The starting design was an antibody Fv set against a DUF739 family protein from Dialister, or possibly one domain of that protein. All the structures and binding effects described here were computed, and none was measured.

Target: MRGKERPKFKYDYLRGFIRENFETLANYASFLGISPSTLNDRLNGNTSFTQDDIYKTANFALDRKLTAAEVDLLFFNF

Starting design: VH: EVKLEESGGGLVQPGGSMKLSCVASGIDISEYRMSWVRQSPEKGLEWVAEIDHESNNYATHYAASVKGRFTISRDDSKSSVYLQMNNLRPEDTGIYYCTTGTGGVSARNYWGQGTSLTVSS VL: DIVLTQSPASLAVSLGQRATISCRASESASIDGVNFLNWFQQRPGQPPKLLIYAASLLKSGVPARFSGSGSGTDFSLNIHPMEEDDTAMYFCQQSRELPWTFGGGTKLEIK

Backbone model:
Amino acid sequence: MRGKERPKFKYDYLRGFIRENFETLANYASFLGISPSTLNDRLNGNTSFTQDDIYKTANFALDRKLTAAEVDLLFFNF
Amino acid sequence: EVKLEESGGGLVQPGGSMKLSCVASGIDISEYRMSWVRQSPEKGLEWVAEIDHESNNYATHYAASVKGRFTISRDDSKSSVYLQMNNLRPEDTGIYYCTTGTGGVSARNYWGQGTSLTVSS
Amino acid sequence: DIVLTQSPASLAVSLGQRATISCRASESASIDGVNFLNWFQQRPGQPPKLLIYAASLLKSGVPARFSGSGSGTDFSLNIHPMEEDDTAMYFCQQSRELPWTFGGGTKLEIK
Repeated sequence: MRGKERPKFKYDYLRGFIRENFETLANYASFLGISPSTLNDRLNGNTSFTQDDIYKTANFALDRKLTAAEVDLLFFNF
Repeated sequence: EVKLEESGGGLVQPGGSMKLSCVASGIDISEYRMSWVRQSPEKGLEWVAEIDHESNNYATHYAASVKGRFTISRDDSKSSVYLQMNNLRPEDTGIYYCTTGTGGVSARNYWGQGTSLTVSS
Repeated sequence: DIVLTQSPASLAVSLGQRATISCRASESASIDGVNFLNWFQQRPGQPPKLLIYAASLLKSGVPARFSGSGSGTDFSLNIHPMEEDDTAMYFCQQSRELPWTFGGGTKLEIK
């Protein structure tokens, strides 16, 4: 067996965060400045979240900055 | 269902003091920045004070018009927020609302029904 | 302070027509494409109710006839079609920087 494939990121916590703070995927997509279909591709693992997506979420989604642990949980969870 | 209920308003003479209370139910306020916003016919809606949650050391901020006279505080174990108002002026007259979410882009914005304060000259 | 100027101060609109309320900020209410501008509805004897956040994001439970647009210093609230239930005061509010400030309000009523 050669090396293992890199695990895909899991977005279950991000989906919960979106529901709580933006209510809908469409609202979160608008917040990021992307289409709903682009957001779905990212949530399904077809494309990656960009640094810009993570930056906006970490700095502007709440009335505070997210901690490194929160960013890890939302975007880098296995 | 989220509810914020203010109390403690009334009639007070200029120079007097009053303490407002806000009790929350249906949410855990320990994760919220809590605020007071007042409303009067002359000035409309005016943010008064805010107090952050424990993870930011309960940091407070005040509108310039009340700084030094008003003190915001919270007791998360009682799901409560307070506004101590000293040296009251007629200009402080209005309806005082307890609120969340005034400093962000979050959909988690809640308001109480308000409590009326009259500072008669 | 970021000063918000709403126009008009009062607006009468026929049932079924479009109502447009403008909010102009004295400084940009946007950072890196994120808009820190909210819209509230206030009916008589009630607290303000959030309608729109981040300029264009519709709060759940708010009818789709409400929409928001704009960026930077110029923002708009649109109501189309106008219904009797929409008679209220409307306020914009910025959350970009302290102190958090509100517009002076727009009274909207049926013509």

Numbering runs sequentially along each chain, without an antibody numbering scheme. Binder residues carry a VH or VL label, and unlabelled residues belong to the target.

The Fv sat across several helices and neighbouring loops. In CDR-L1, VL I31, VL V34 and VL F36 gathered around F60, while VL D32 hydrogen-bonded to Y55. CDR-L2 and the framework residue VL Y53 covered F22, E23 and N27, with VL K59 forming a salt bridge to E23. In CDR-H3, VH A107 made a backbone hydrogen bond with N21, and VH R108 paired with E20. VH R33 in CDR-H1 and VH H53 in CDR-H2 met the loop residues D63 and R64, respectively.

The first design, VL V34T+L57R, was expected to be a much weaker binder than the start. VL V34 had rested against F31, K56 and F60, and VL L57 in CDR-L2 against F22 and N27. The new complex could not be modelled reliably. Both substitutions put polar groups beside aromatic rings, which may have been costly, but their effects could not be separated.

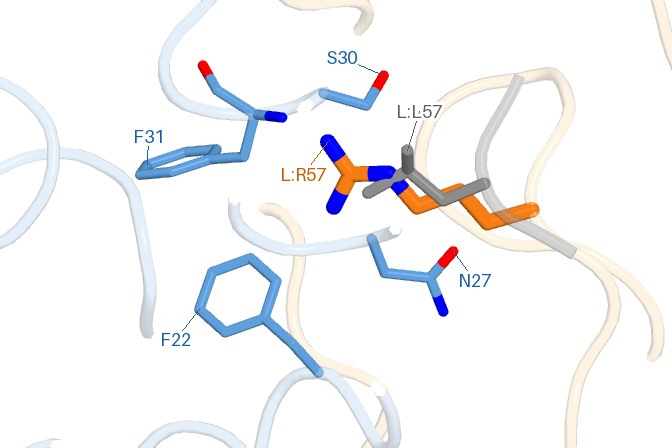
VL L57R near F22, N27, S30 and F31, with the old side chain in gray, the new one in orange and target residues in blue. Dashes in these pictures mark polar contacts in a single prediction; the description keeps to bonds found in a majority of the models.

VH R108Q with VL I31V+L57Y was strongly disfavored by the calculation, and no dependable binding mode emerged. Glutamine lacks the charge that VH R108 had used to pair with E20, and valine offers F60 less surface than VL I31 did. Tyrosine might also have crowded the space beside F22 and N27.

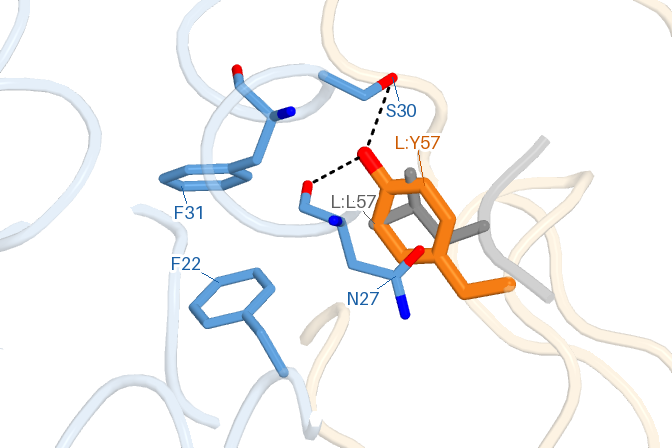
VL L57Y with target residues F22, N27, S30 and F31.

VH R33T with VL V34I left predicted binding about unchanged, so the start remained the running best. VL I34 touched the same F31, K56 and F60 as valine, suggesting room for an extra carbon on a beta-branched side chain. VH T33 hydrogen-bonded to D63, replacing the arginine's packing and its bond to that residue's backbone. VH H53 also gained a hydrogen bond to R64.

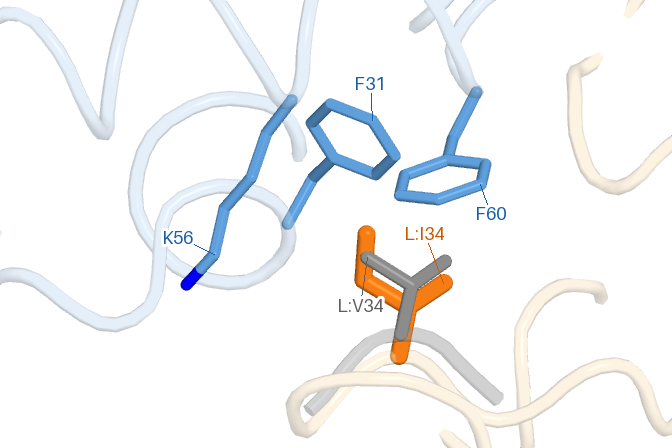
VL V34I beside F31, K56 and F60 of the target.

For VL F36D+L58N, the calculation pointed to a far weaker binder, with no trustworthy placement on the target. VL F36 had lain against F60, and exchanging that ring for a small, charged group was a plausible cause. VL L58 in CDR-L2 had bonded to N27 through its backbone, which asparagine could in principle also do.

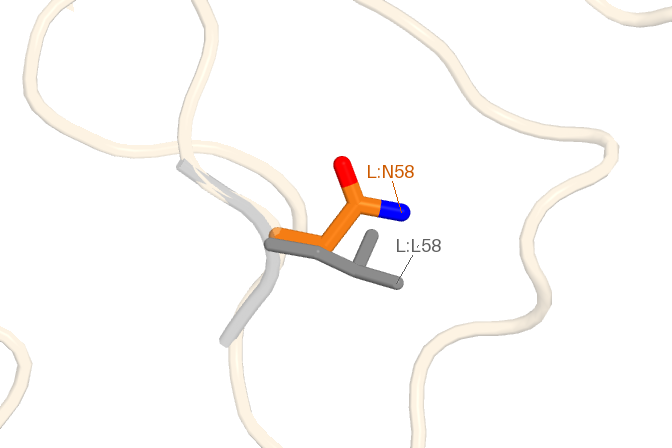
VL L58N, with no target residue near enough to be drawn.

VL I31K+D32Y was neither favored nor disfavored, and it was not kept. VL K31 only grazed F60, where isoleucine had made proper contact. VL Y32 gave up the aspartate's hydrogen bond to Y55 but leaned on both Y55 and F60. The new aromatic contact may have made up for those losses.

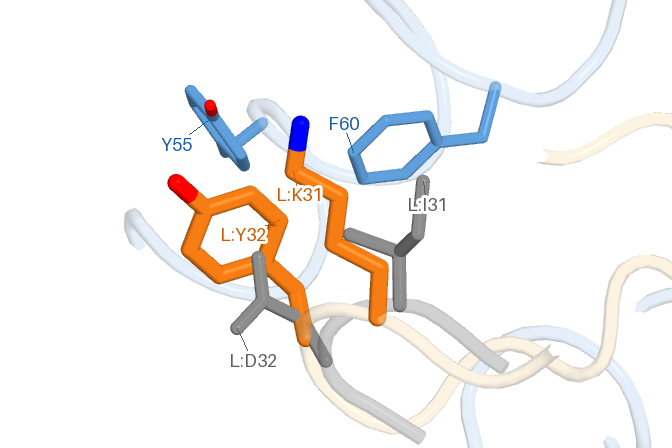
VL I31K+D32Y alongside Y55 and F60.

VH H53R with VL L57N was expected to be a much stronger binder and became the running best. Histidine had simply rested against R64. VH R53 kept that contact and added a salt bridge to D63 and a hydrogen bond to its backbone, despite bringing its positive charge near R64. VL N57 gave up leucine's contact with F22 but stayed against N27 and hydrogen-bonded to its backbone, while VL S56 gained a bond to S30. Both substitutions appeared to supply partners for polar target groups, so neither could take the credit alone.

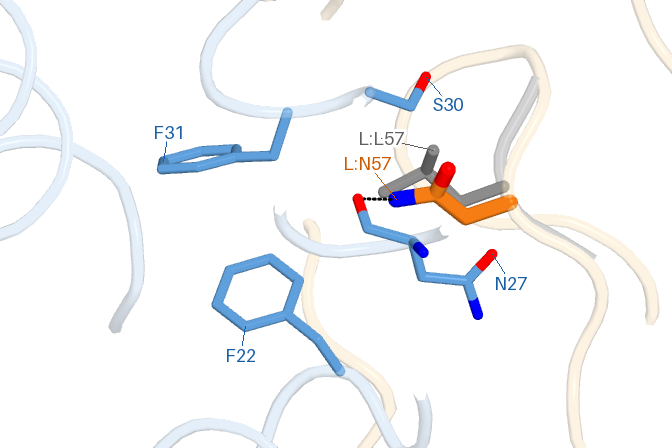
VL L57N among F22, N27, S30 and F31.

Built on that design, VL D32I+F36W+Y53R was heavily disfavored by the calculation. Its position on the target was uncertain, so only the old contacts offered clues. VL Y53 had covered F22 while hydrogen-bonding to the F22 backbone, E23 and N27, an arrangement that flexible arginine would probably struggle to reproduce. Isoleucine could not retain VL D32's bond to Y55, and tryptophan added bulk beside F60.

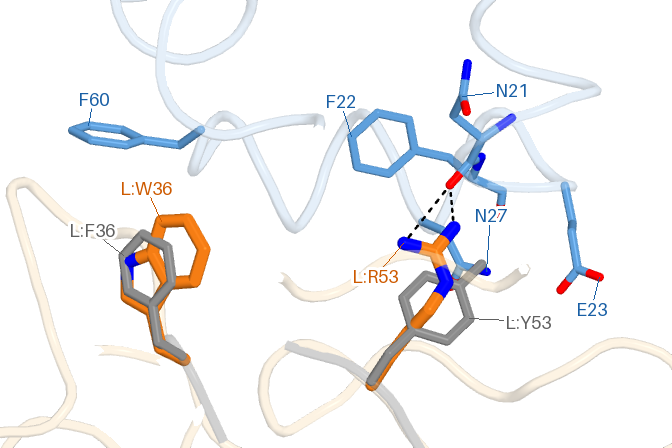
VL F36W+Y53R with N21, F22, E23, N27 and F60.

VH S106K with VL V34L+L58F was expected to bind far more weakly than the running best, and it yielded no reliable complex. VH S106 in CDR-H3 had sat against N21, where a long lysine might not fit. Leucine branches farther from the backbone than valine or isoleucine, and may have fitted poorly among F31, K56 and F60. The third substitution enlarged a residue that had bonded to N27 through its backbone.

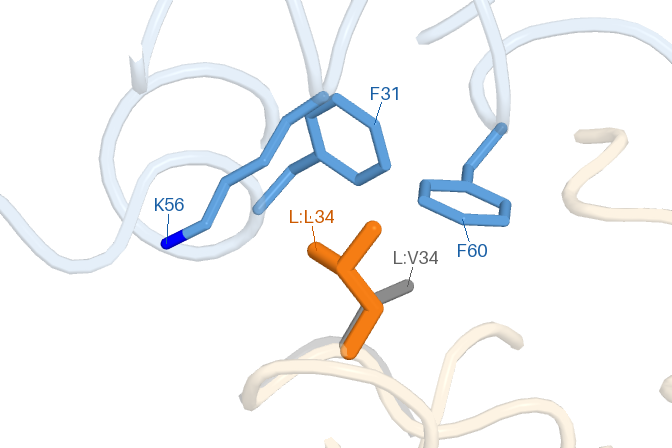
VL V34L next to F31, K56 and F60.

The calculation favored VH Y32F+R33K, and this CDR-H1 pair was carried forward. VH position 32 had no persistent target contact with either ring. VH K33 stayed against D63 but lost the arginine's hydrogen bond to its backbone. Elsewhere, VH R108 lost a hydrogen bond to N21, and VH E31 came near the similarly charged E20. These contacts did not explain the improvement.

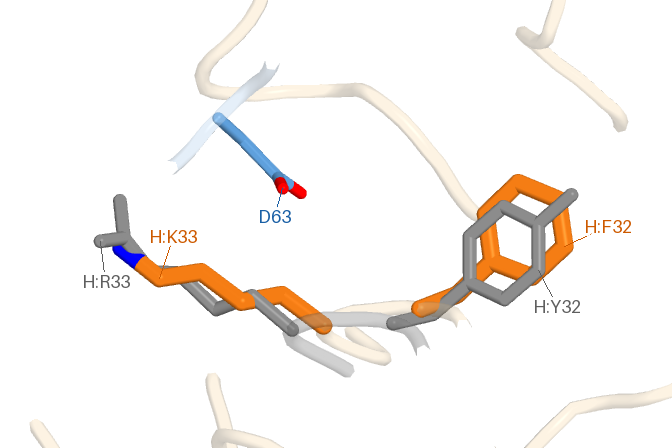
VH Y32F+R33K with target residue D63.

VL V34F+Y53N was expected to be a far weaker binder than this new running best. No convincing bound arrangement was found. Phenylalanine may have been too large for the space valine occupied among F31, K56 and F60. Asparagine could still form hydrogen bonds, but lacked the ring and reach with which VL Y53 had engaged F22, E23 and N27.

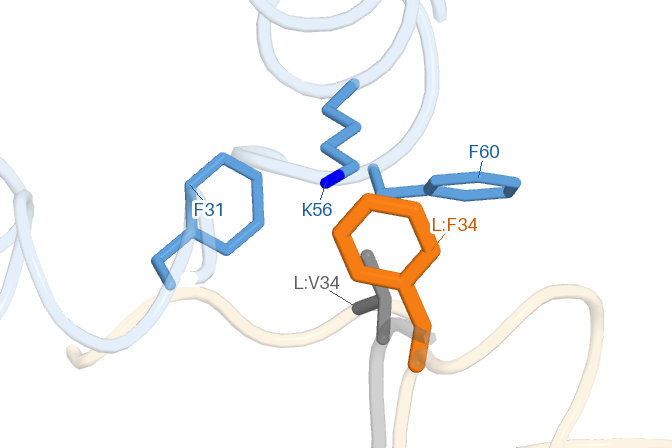
VL V34F beside F31, K56 and F60.

With VL I31E+N57A, predicted binding dropped sharply. VL A57 still touched N27 but lost the hydrogen bonds that asparagine had been making to the N27 backbone and S30. VL E31 remained against F60, now placing a charge beside the ring, and VH V105 in CDR-H3 gained contact with F31. The missing bonds were a likely cost, although the glutamate could also have contributed.

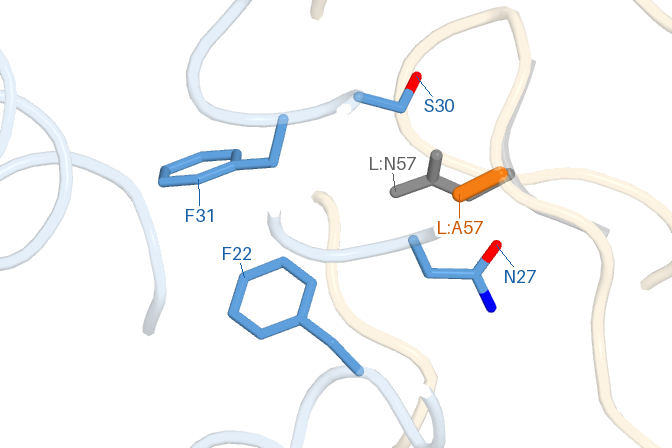
VL N57A with F22, N27, S30 and F31.

VH R53L with VL S56L was strongly disfavored by the calculation. VH L53 had no lasting target contact, giving up both the D63 salt bridge and the packing against R64. In CDR-L2, VL L56 only brushed S30, to which serine had hydrogen-bonded. VH V105 gained contact with F31 and VH E31 no longer sat near E20, but VH S106 and VH R108 lost packing against N21 and E20, respectively. Leucine seemed a poor replacement for at least one of these polar side chains.

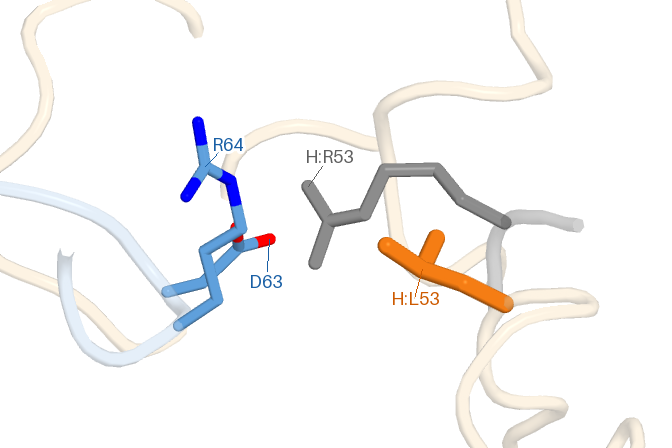
VH R53L near D63 and R64.

VH R108E with VL Y53W was expected to be a much weaker binder, and the Fv could not be placed with confidence. VH R108 had lain along E20 and N21 and formed a salt bridge with E20, so glutamate probably turned attraction into repulsion. Tryptophan kept an aromatic ring at VL position 53, but was bulkier and lacked tyrosine's hydrogen-bonding hydroxyl.

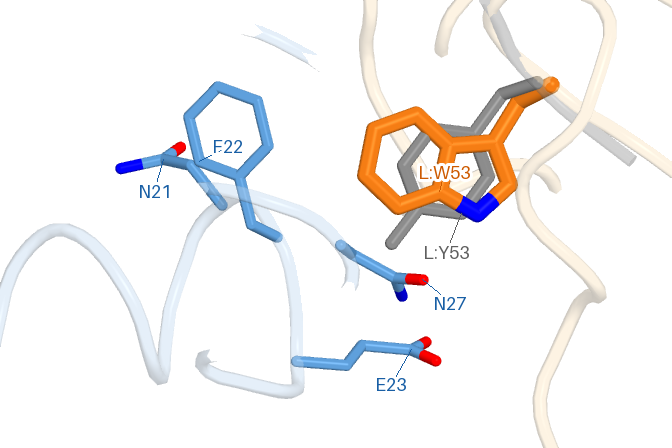
VL Y53W with N21, F22, E23 and N27.

VH T102G with VL S95N+W100Y was favored by the calculation and took over as the running best. None of the original residues had held a consistent target contact. Afterwards, VH G102 in CDR-H3 just brushed D63, and the two CDR-L3 positions still made no regular contact. The gains appeared elsewhere: VH K33 bonded to D63 through its own backbone, VH R53 bonded to the D63 backbone, and VH V105 met F22. The substitutions may have let the loops settle differently, though none was tested alone.

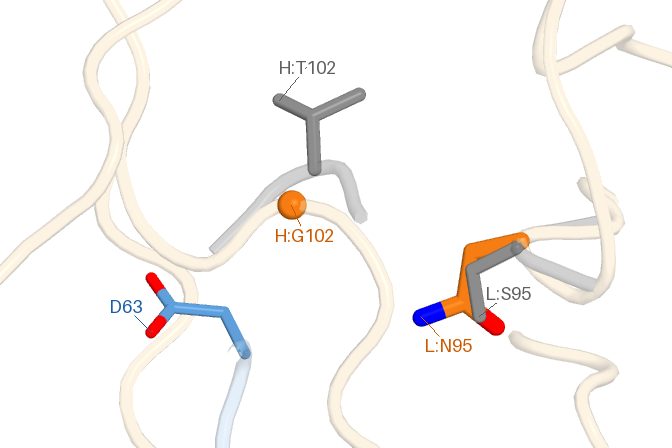
VH T102G and VL S95N, shown with D63.

VH G103R with VL D32N was expected to be a weaker binder than that design. In CDR-H3, glycine had lightly touched L62 and D63, whereas VH R103 lay against F60. VL N32 lost the aspartate's hydrogen bond to Y55 and only skimmed Y55, K56 and F60. Tyrosine had also lost this bond in an earlier design that came out level, but it had provided aromatic packing in return. Replacing the glycine may also have strained the loop.

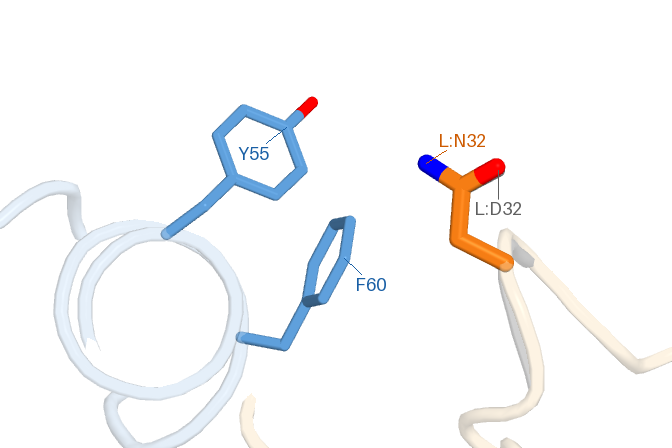
VL D32N beside Y55 and F60.

VH G102R with VL Y53G+L58F was disfavored by the calculation, leaving the running best in place. VL G53 lost all of tyrosine's interactions with F22, E23 and N27, probably a main cost. VH R102 found no stable partner where glycine had brushed D63, and VH R108 lost its packing against N21. VL F58 retained the backbone hydrogen bond to N27, showing that this bond did not require leucine.

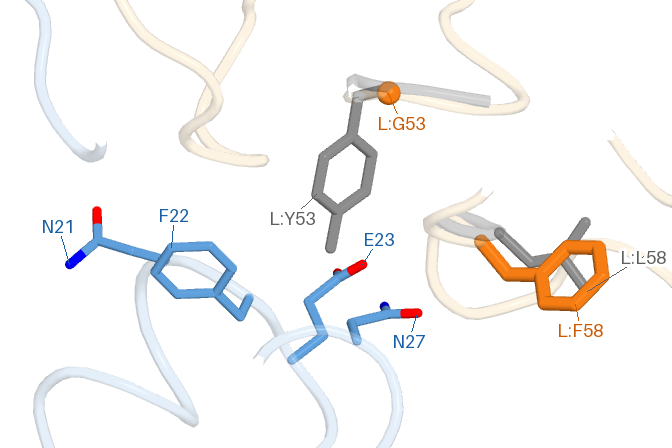
VL Y53G+L58F with N21, F22, E23 and N27.

The best design overall carried VH Y32F+R33K+H53R+T102G and VL L57N+S95N+W100Y. It was expected to be a much stronger binder than the start, and its interface was modelled with confidence.

Final design: VH: EVKLEESGGGLVQPGGSMKLSCVASGIDISEFKMSWVRQSPEKGLEWVAEIDRESNNYATHYAASVKGRFTISRDDSKSSVYLQMNNLRPEDTGIYYCTTGGGGVSARNYWGQGTSLTVSS VL: DIVLTQSPASLAVSLGQRATISCRASESASIDGVNFLNWFQQRPGQPPKLLIYAASNLKSGVPARFSGSGSGTDFSLNIHPMEEDDTAMYFCQQNRELPYTFGGGTKLEIK

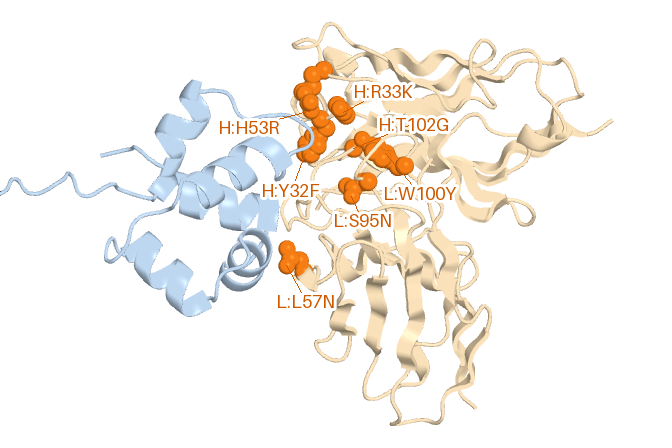
The whole final complex, with the target in pale blue, the binder in pale orange and side chains that differ from the start as orange spheres.

For this target, the predictions favored hydrophobic contact around F31 and F60, flanked by well-matched polar groups. On the hydrophobic side, that meant valine or isoleucine at VL 34 and phenylalanine at VL 36, with VL I31 and VL D32 covering F60 and Y55, although a lysine and tyrosine pair did about as well there. VH V105 also met F22 and F31, and VH positions 105 to 107 made backbone hydrogen bonds with F60, A61 and N21.

On the polar side, the predictions favored tyrosine at VL 53 to span F22, E23 and N27, and small hydrogen-bonding side chains at VL 56 and 57 for S30 and N27. The acidic residues had positive partners: VH R53 for D63, VH R108 for E20 and VL K59 for E23. Glycines at VH 102 and 103 belonged to the best combination.

Since substitutions always came in groups, the warnings apply to patterns more than to single residues. The calculation disfavored every design that replaced VL Y53 or VL F36, removed the positive charge at VH 108, or put threonine, leucine or phenylalanine at VL 34. It also disfavored designs that traded the polar side chains at VH 53, VL 56 or VL 57 for nonpolar ones.